The binder covers a patch of strands and loops on a Mesorhizobium acetyltransferase, where methionine, valine and proline side chains lie among charged ones. All structures and outcomes here are computed predictions, and real binding may differ.

Target: MIARIGHLYNIICRFYWSVRVRLQLRIRRVPLPKGFVVLGPLGLSARGRIRIGENVTIVNSSRFNRAGINHPTQLVAGQGATLTIGNNTGISGAAIFCSESISIGNNVLIGANCNIYDTDFHPVDFMRRREGMPCKTAPIVIEDDVWLGAGVTVLKGVMIGARTVIAAGSVVTSDIPPDCLAAGVPCKVIRFLAPTHVASIE

Starting minibinder: MKIRSATLADLGDEPELWLKFVRDGDNFSAKLDVKPTHDVSVDGDKLRFRDQDGKAYVGEFDENDKITTLTSDGKTRKALTSTVFR

The predicted pose of the binder on its target:
Amino acid sequence: MIARIGHLYNIICRFYWSVRVRLQLRIRRVPLPKGFVVLGPLGLSARGRIRIGENVTIVNSSRFNRAGINHPTQLVAGQGATLTIGNNTGISGAAIFCSESISIGNNVLIGANCNIYDTDFHPVDFMRRREGMPCKTAPIVIEDDVWLGAGVTVLKGVMIGARTVIAAGSVVTSDIPPDCLAAGVPCKVIRFLAPTHVASIE
Amino acid sequence: MKIRSATLADLGDEPELWLKFVRDGDNFSAKLDVKPTHDVSVDGDKLRFRDQDGKAYVGEFDENDKITTLTSDGKTRKALTSTVFR
């Protein structure tokens, strides 16, 4: 039956990429995380420091997620930069370019095709860009339990507060407080979310 | 750059505050509920700043550089969460 063949193929592909990506981590001197699940190819450049927490899942191909992954996840840490990904975080086909510092917390969900850049890549001034001058960078912090919808872009210097939801397609150019739903280009707070029943749950 | 964040609350009716503090060498900045502040200074374990209305705040760091309290108008909020980032 075609379904049985498809299941076997997926098992073999998961094993192949699991092994290959772990070899990439070892070659690039990225510590091997416990409980790491990687589905498909990973783009990895660790001239700086990359640390991946426990039980992280990275989905890198539309074969493993039909939600429309357009490219493999890219994890890039430039010289002197630090990229950290907390425990239990899930990433699908995101481009994470770290030139200074990107801190992704625990239990974060990064939807398909997100872009997280702590660098302008090029100077805003055209003469400096023409001359190849250095560009601005500023750290990004994504706190625990944040959910980035598909196609969200997070720009340099942004802190996204804990438990916040960023709607799909948003461009986050400034800090977003915790416990809210935010959306848009540029991203703005839409409303604050009701707190979970912390005091009544024991 | 070194970044600190905290969510601070008291036991009373005062709203929670979200504080982001950034140290970049000898330059300090802070945001309170994403709004800029001014007159930001650090002296020992004390952080001082004013909001956009001129209201004065005094925050405290512990030995791990975490923000623990924030005092304004004689009322002290304690950190519900406090995180140190690189």

Replacements always refer to the 86-residue binder, and any residue numbered above 86 belongs to the target.

## Trial 1

Q: Binder Met1 rests on target Pro139, Trp18 on Met159, Gly161 and Ile176 through Pro178, and Val34 on Asp175 and Pro177. What does M1I/W18L/V34I do?

A: Predicted binding is far weaker, and the binder cannot be placed reliably. Losing tryptophan's broad ring is a plausible cause, though not isolated here.

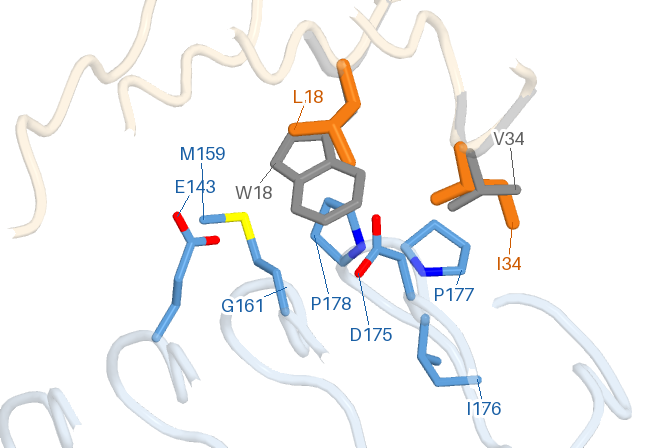
W18L/V34I overlaid on the earlier pose near target Met159 and Pro177, with old side chains gray, new ones orange and target residues blue. Here and below, any dashes link polar atoms that lie close in one sampled model; a bond that most other predictions lack is treated as absent in the text.

## Trial 2

Q: Binder Val34 sits in a loop against Asp175 and Pro177, while Phe85, on the last strand, covers Val141 and Met159. How does V34R/F85M fare?

A: It ranks far worse, with no dependable docking. Either replacement could disturb nonpolar packing.

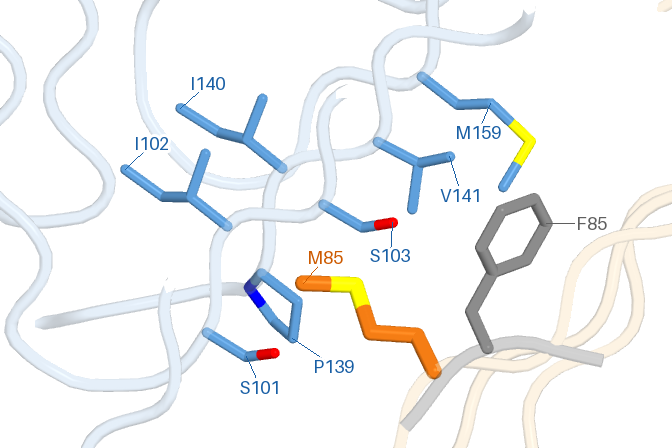
F85M near target Val141 and Met159.

## Trial 3

Q: Binder Thr81 and Thr83, on the last strand, make no lasting target contact. What follows from T81E/T83A?

A: Computed binding goes up, and both replacements are kept. Glu81 forms a salt bridge with Arg163, while Ala83 grazes Glu143. The charge pair may explain the gain, but the alanine could contribute.

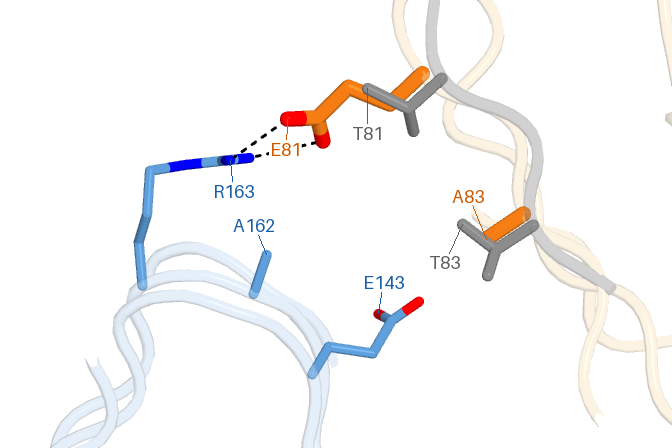
T81E/T83A near target Glu143 and Arg163.

## Trial 4

Q: Binder Lys20, on the second strand, lies against Met159, pairs with Asp175 and hydrogen-bonds to the Gly157 backbone. Val34 touches Asp175 and Pro177, and loop residue Gly44 has no regular partner. What about K20R/V34P/G44I?

A: It is predicted to be strongly deleterious, leaving the binder's position uncertain. Arginine may fit the lysine site poorly, or the other replacements may distort their loops.

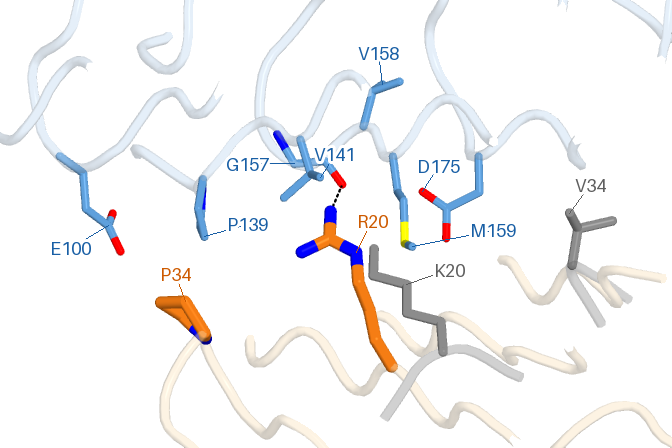
K20R/V34P near target Gly157, Met159 and Asp175.

## Trial 5

Q: In the best design so far, binder Phe85 contacts Val141, Glu143 and Met159. What does F85Y change?

A: Predicted binding is much stronger, and Tyr85 is carried forward. Its ring retains those contacts and its hydroxyl hydrogen-bonds to Glu143. Tyrosine apparently suits a nonpolar patch with an acidic edge.

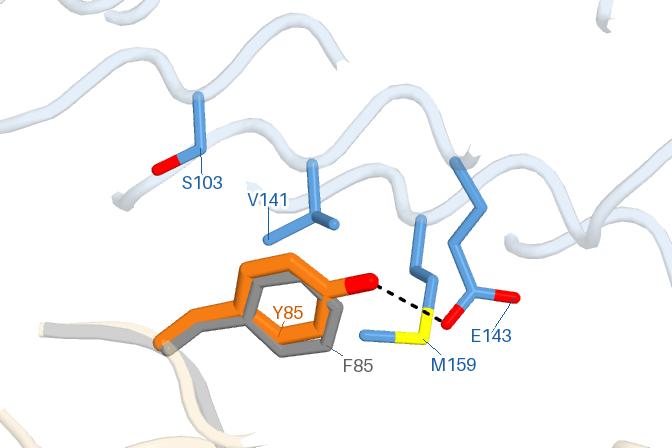
F85Y near target Val141, Glu143 and Met159.

## Trial 6

Q: Binder Lys20 contacts Met159 and Asp175, Leu80 leans on His197, and Thr68, on the seventh strand, has no stable contact. How does K20R/T68I/L80K rank?

A: Far worse, with no trustworthy placement. A second loss involving K20R suggests that positive charge alone is insufficient there, although neither trial isolates it.

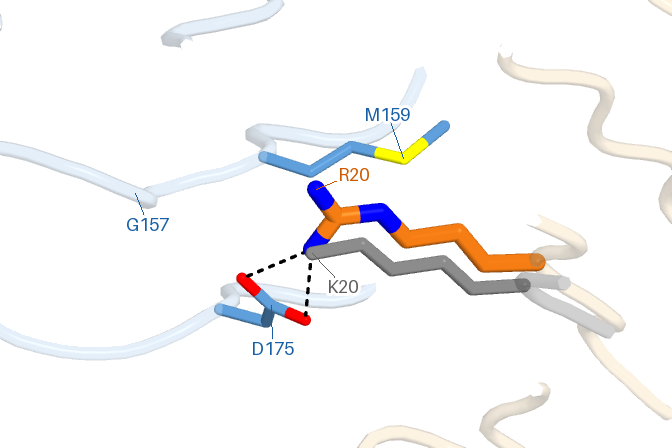
K20R near target Gly157, Met159 and Asp175.

## Trial 7

Q: Binder Met1 touches Pro139, Glu81 pairs with Arg163, and Tyr85 engages Val141, Glu143 and Met159. What happens with M1S/E81L/Y85I?

A: Computed binding drops sharply, and no clear complex emerges. The new side chains cannot reproduce the salt bridge or the tyrosine hydrogen bond, so several losses may add up.

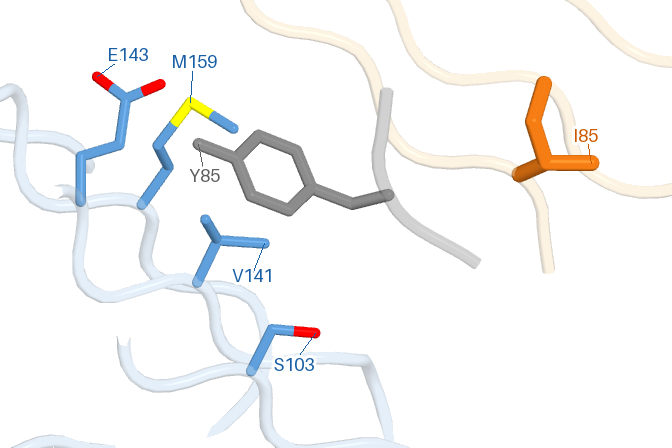
Y85I overlaid on the earlier pose near target Val141, Glu143 and Met159.

## Trial 8

Q: Binder loop residue Glu16 brushes His197, and terminal Arg86 makes a backbone hydrogen bond with Ser101. What does E16R/R86D do?

A: It ranks better and becomes the best design so far. Arg16 approaches the like-charged Arg163, Asp86 has no lasting contact, and binder Leu80 leaves His197. These contacts do not explain the gain.

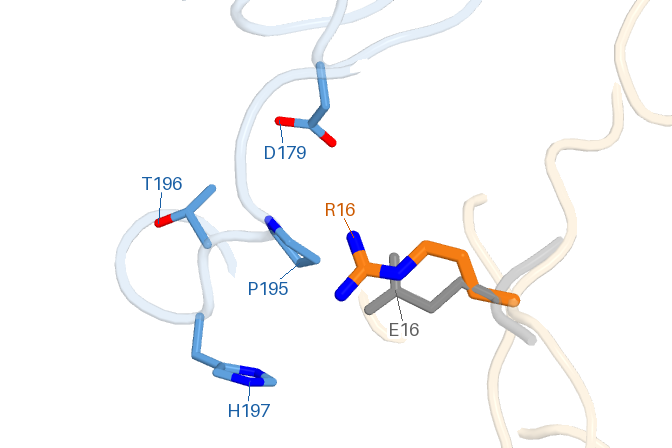
E16R near target Asp179 and His197.

## Trial 9

Q: Binder Arg4, on the first strand, and loop residues Asp10 and Asp86 lack consistent target contacts. How does R4Y/D10P/D86N fare?

A: It is predicted to be beneficial, and all three are kept. Tyr4 skims Met159, Asn86 skims Ser101, and Pro10 stays unengaged. Elsewhere, binder Arg16 gains contact with Asp179 while Trp18 loses Gly161, so the benefit may be indirect.

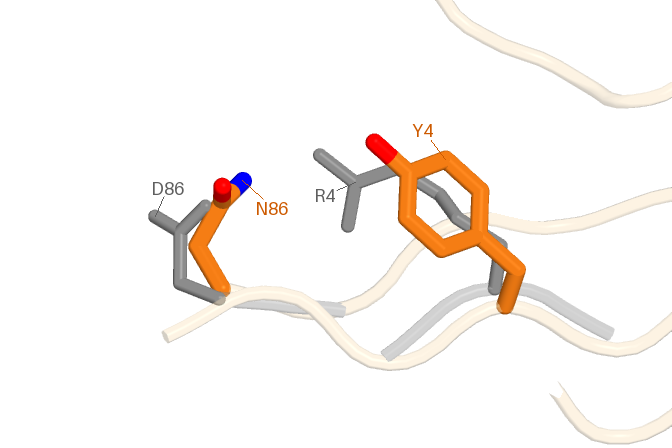
D86N and R4Y, with no target residue close enough to draw.

## Trial 10

Q: Binder Glu81 forms a salt bridge with Arg163. What is the effect of E81Y?

A: Predicted binding is weaker. Tyr81 lies against Glu143 and Ala162, but the bridge is gone, as are binder Arg16's contact with Asp179 and Lys20's hydrogen bond to Gly157. Charge pairing seems more useful here than ring packing.

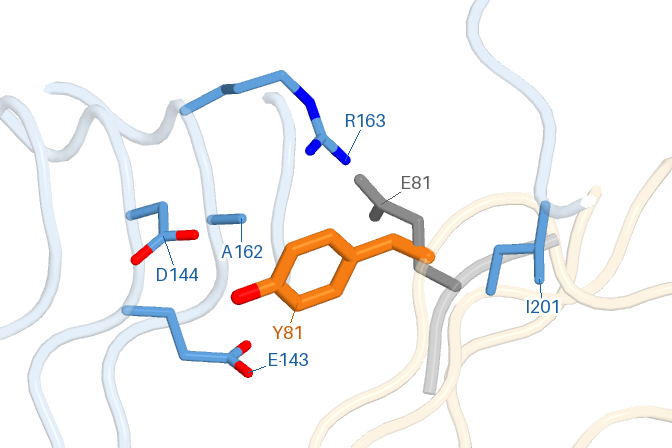
E81Y near target Glu143, Ala162 and Arg163.

## Trial 11

Q: Binder Lys20 engages Gly157, Met159 and Asp175, while Asn86 just reaches Ser101. What comes of K20N/N86W?

A: Computed binding goes down. Asn20 retains only Met159, Trp86 still just reaches Ser101, and nearby packing shifts. Short, neutral asparagine loses lysine's salt bridge and hydrogen bond, the likelier cause.

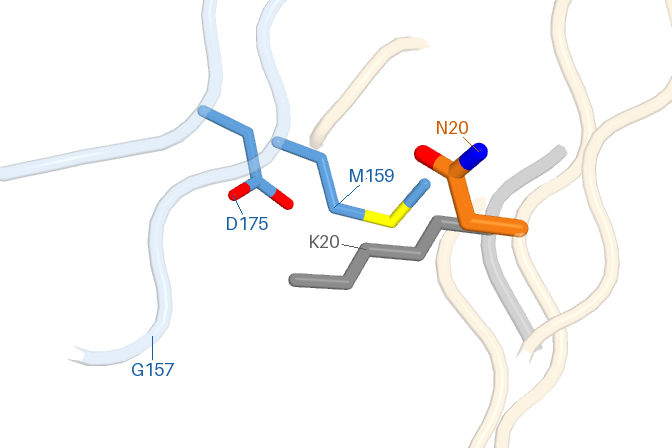
K20N near target Gly157, Met159 and Asp175.

## Trial 12

Q: Binder Trp18 spans Met159 and Asp175 through Pro178, and Glu81 pairs with Arg163. How does W18Y/E81W compare?

A: It ranks worse. Tyr18 hydrogen-bonds to Glu143 but keeps only the prolines among its former partners, and Trp81 merely grazes Glu143. Reduced packing and the missing salt bridge may both matter.

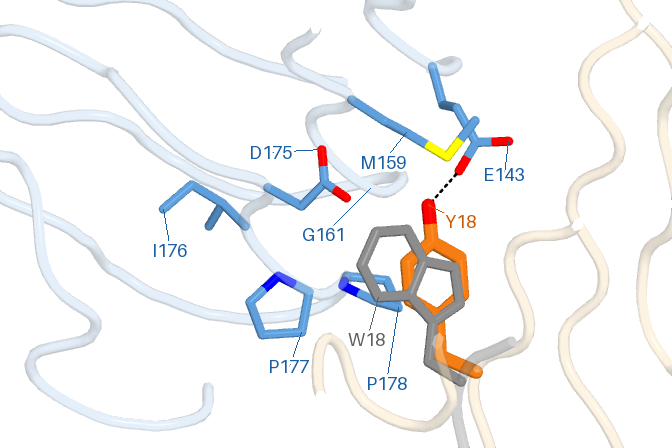
W18Y near target Glu143, Pro177 and Pro178.

## Trial 13

Q: Binder Ser5, on the first strand, hydrogen-bonds to Glu143 and touches Met159. Lys31, on the third, pairs with Asp175. What does S5H/K31H do?

A: Predicted binding is far weaker. His5 preserves serine's contacts, whereas His31 disengages. Histidine is mostly uncharged, which points to the lost salt bridge, though extra bulk at position 5 could also hurt.

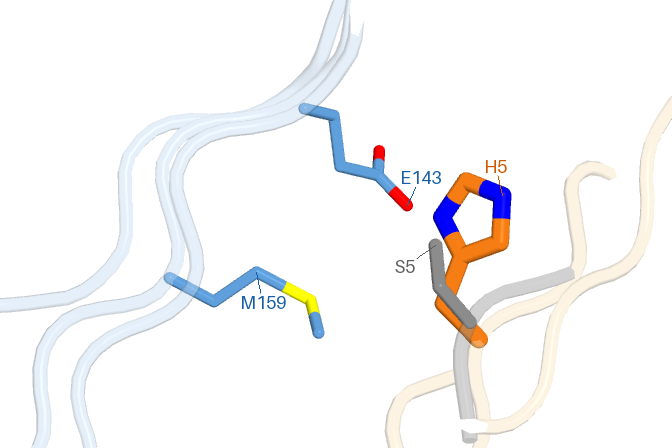
S5H near target Glu143 and Met159.

## Trial 14

Q: Binder Val34 meets Asp175 and Pro177, Glu81 meets Arg163, and Tyr85 meets Val141, Glu143 and Met159. What about V34I/E81R/Y85Q?

A: Computed binding falls steeply. Ile34 loses Pro177, and Arg81 pairs with Asp144 but sits near positive Arg163. Gln85 keeps Val141 and hydrogen-bonds to Ser103, giving up Glu143 and Met159. Repulsion and the missing ring are both plausible causes.

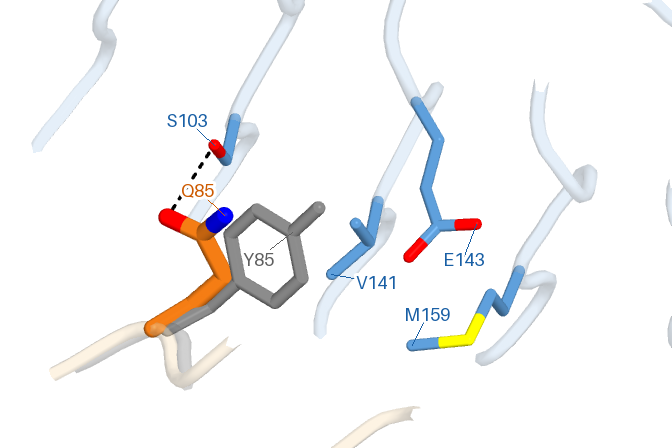
Y85Q near target Ser103, Val141, Glu143 and Met159.

## Trial 15

Q: Binder Val34 rests against Asp175 and Pro177. What does V34I do alone?

A: It is predicted to be roughly neutral and is not kept. Ile34 touches only Asp175. This tolerance suggests that the losses in trials 1 and 14 come mainly from the other replacements.

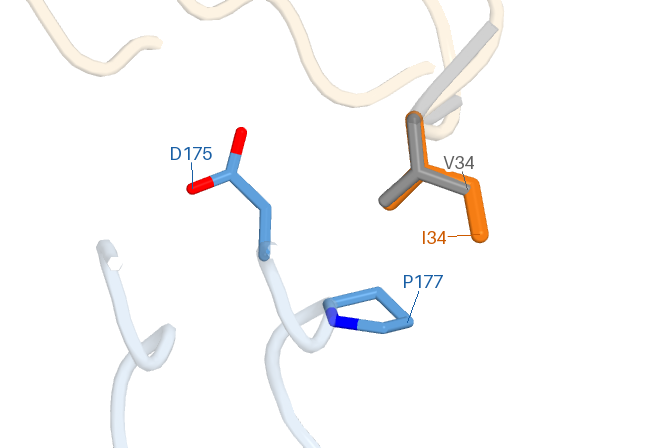
V34I near target Asp175 and Pro177.

## What the predictions favor

The best design overall comes from trial 9. It carries R4Y/D10P/E16R/T81E/T83A/F85Y/R86N, ranks far better than the start and has a confidently predicted interface.

Final sequence: MKIYSATLAPLGDEPRLWLKFVRDGDNFSAKLDVKPTHDVSVDGDKLRFRDQDGKAYVGEFDENDKITTLTSDGKTRKALESAVYN

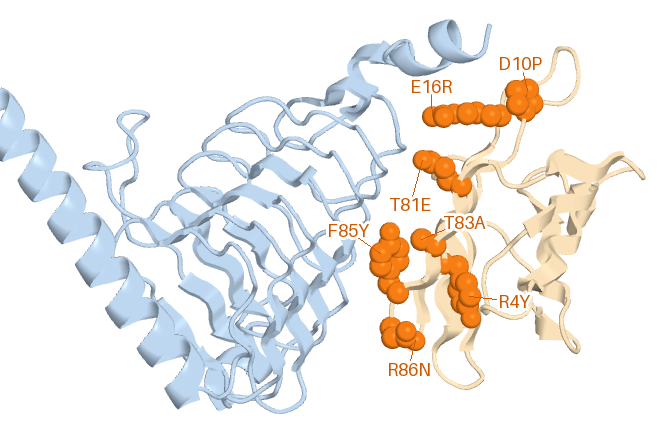
The final complex, with the target pale blue, the binder pale orange and side chains that differ from the start as orange spheres.

The predictions favor two aromatic binder residues around target Met159: a broad Trp18 reaching Pro177 and Pro178, and Tyr85 covering Val141 while hydrogen-bonding to Glu143. Binder Met1 and Ile3 add nonpolar contact at Pro139, Ser5 offers another hydrogen bond to Glu143, and position 34 accepts valine or isoleucine.

Around this core they favor complementary charges: binder Lys20 and Lys31 for Asp175, Glu81 for Arg163, and Arg16 for Asp179. Tyr85 and Glu81 have the clearest support, since single replacements test them. The other preferences rest on contacts and combined replacements, which argue against shrinking the aromatics, exchanging either lysine (even for arginine at position 20), or placing a hydrophobic or positive side chain at position 81.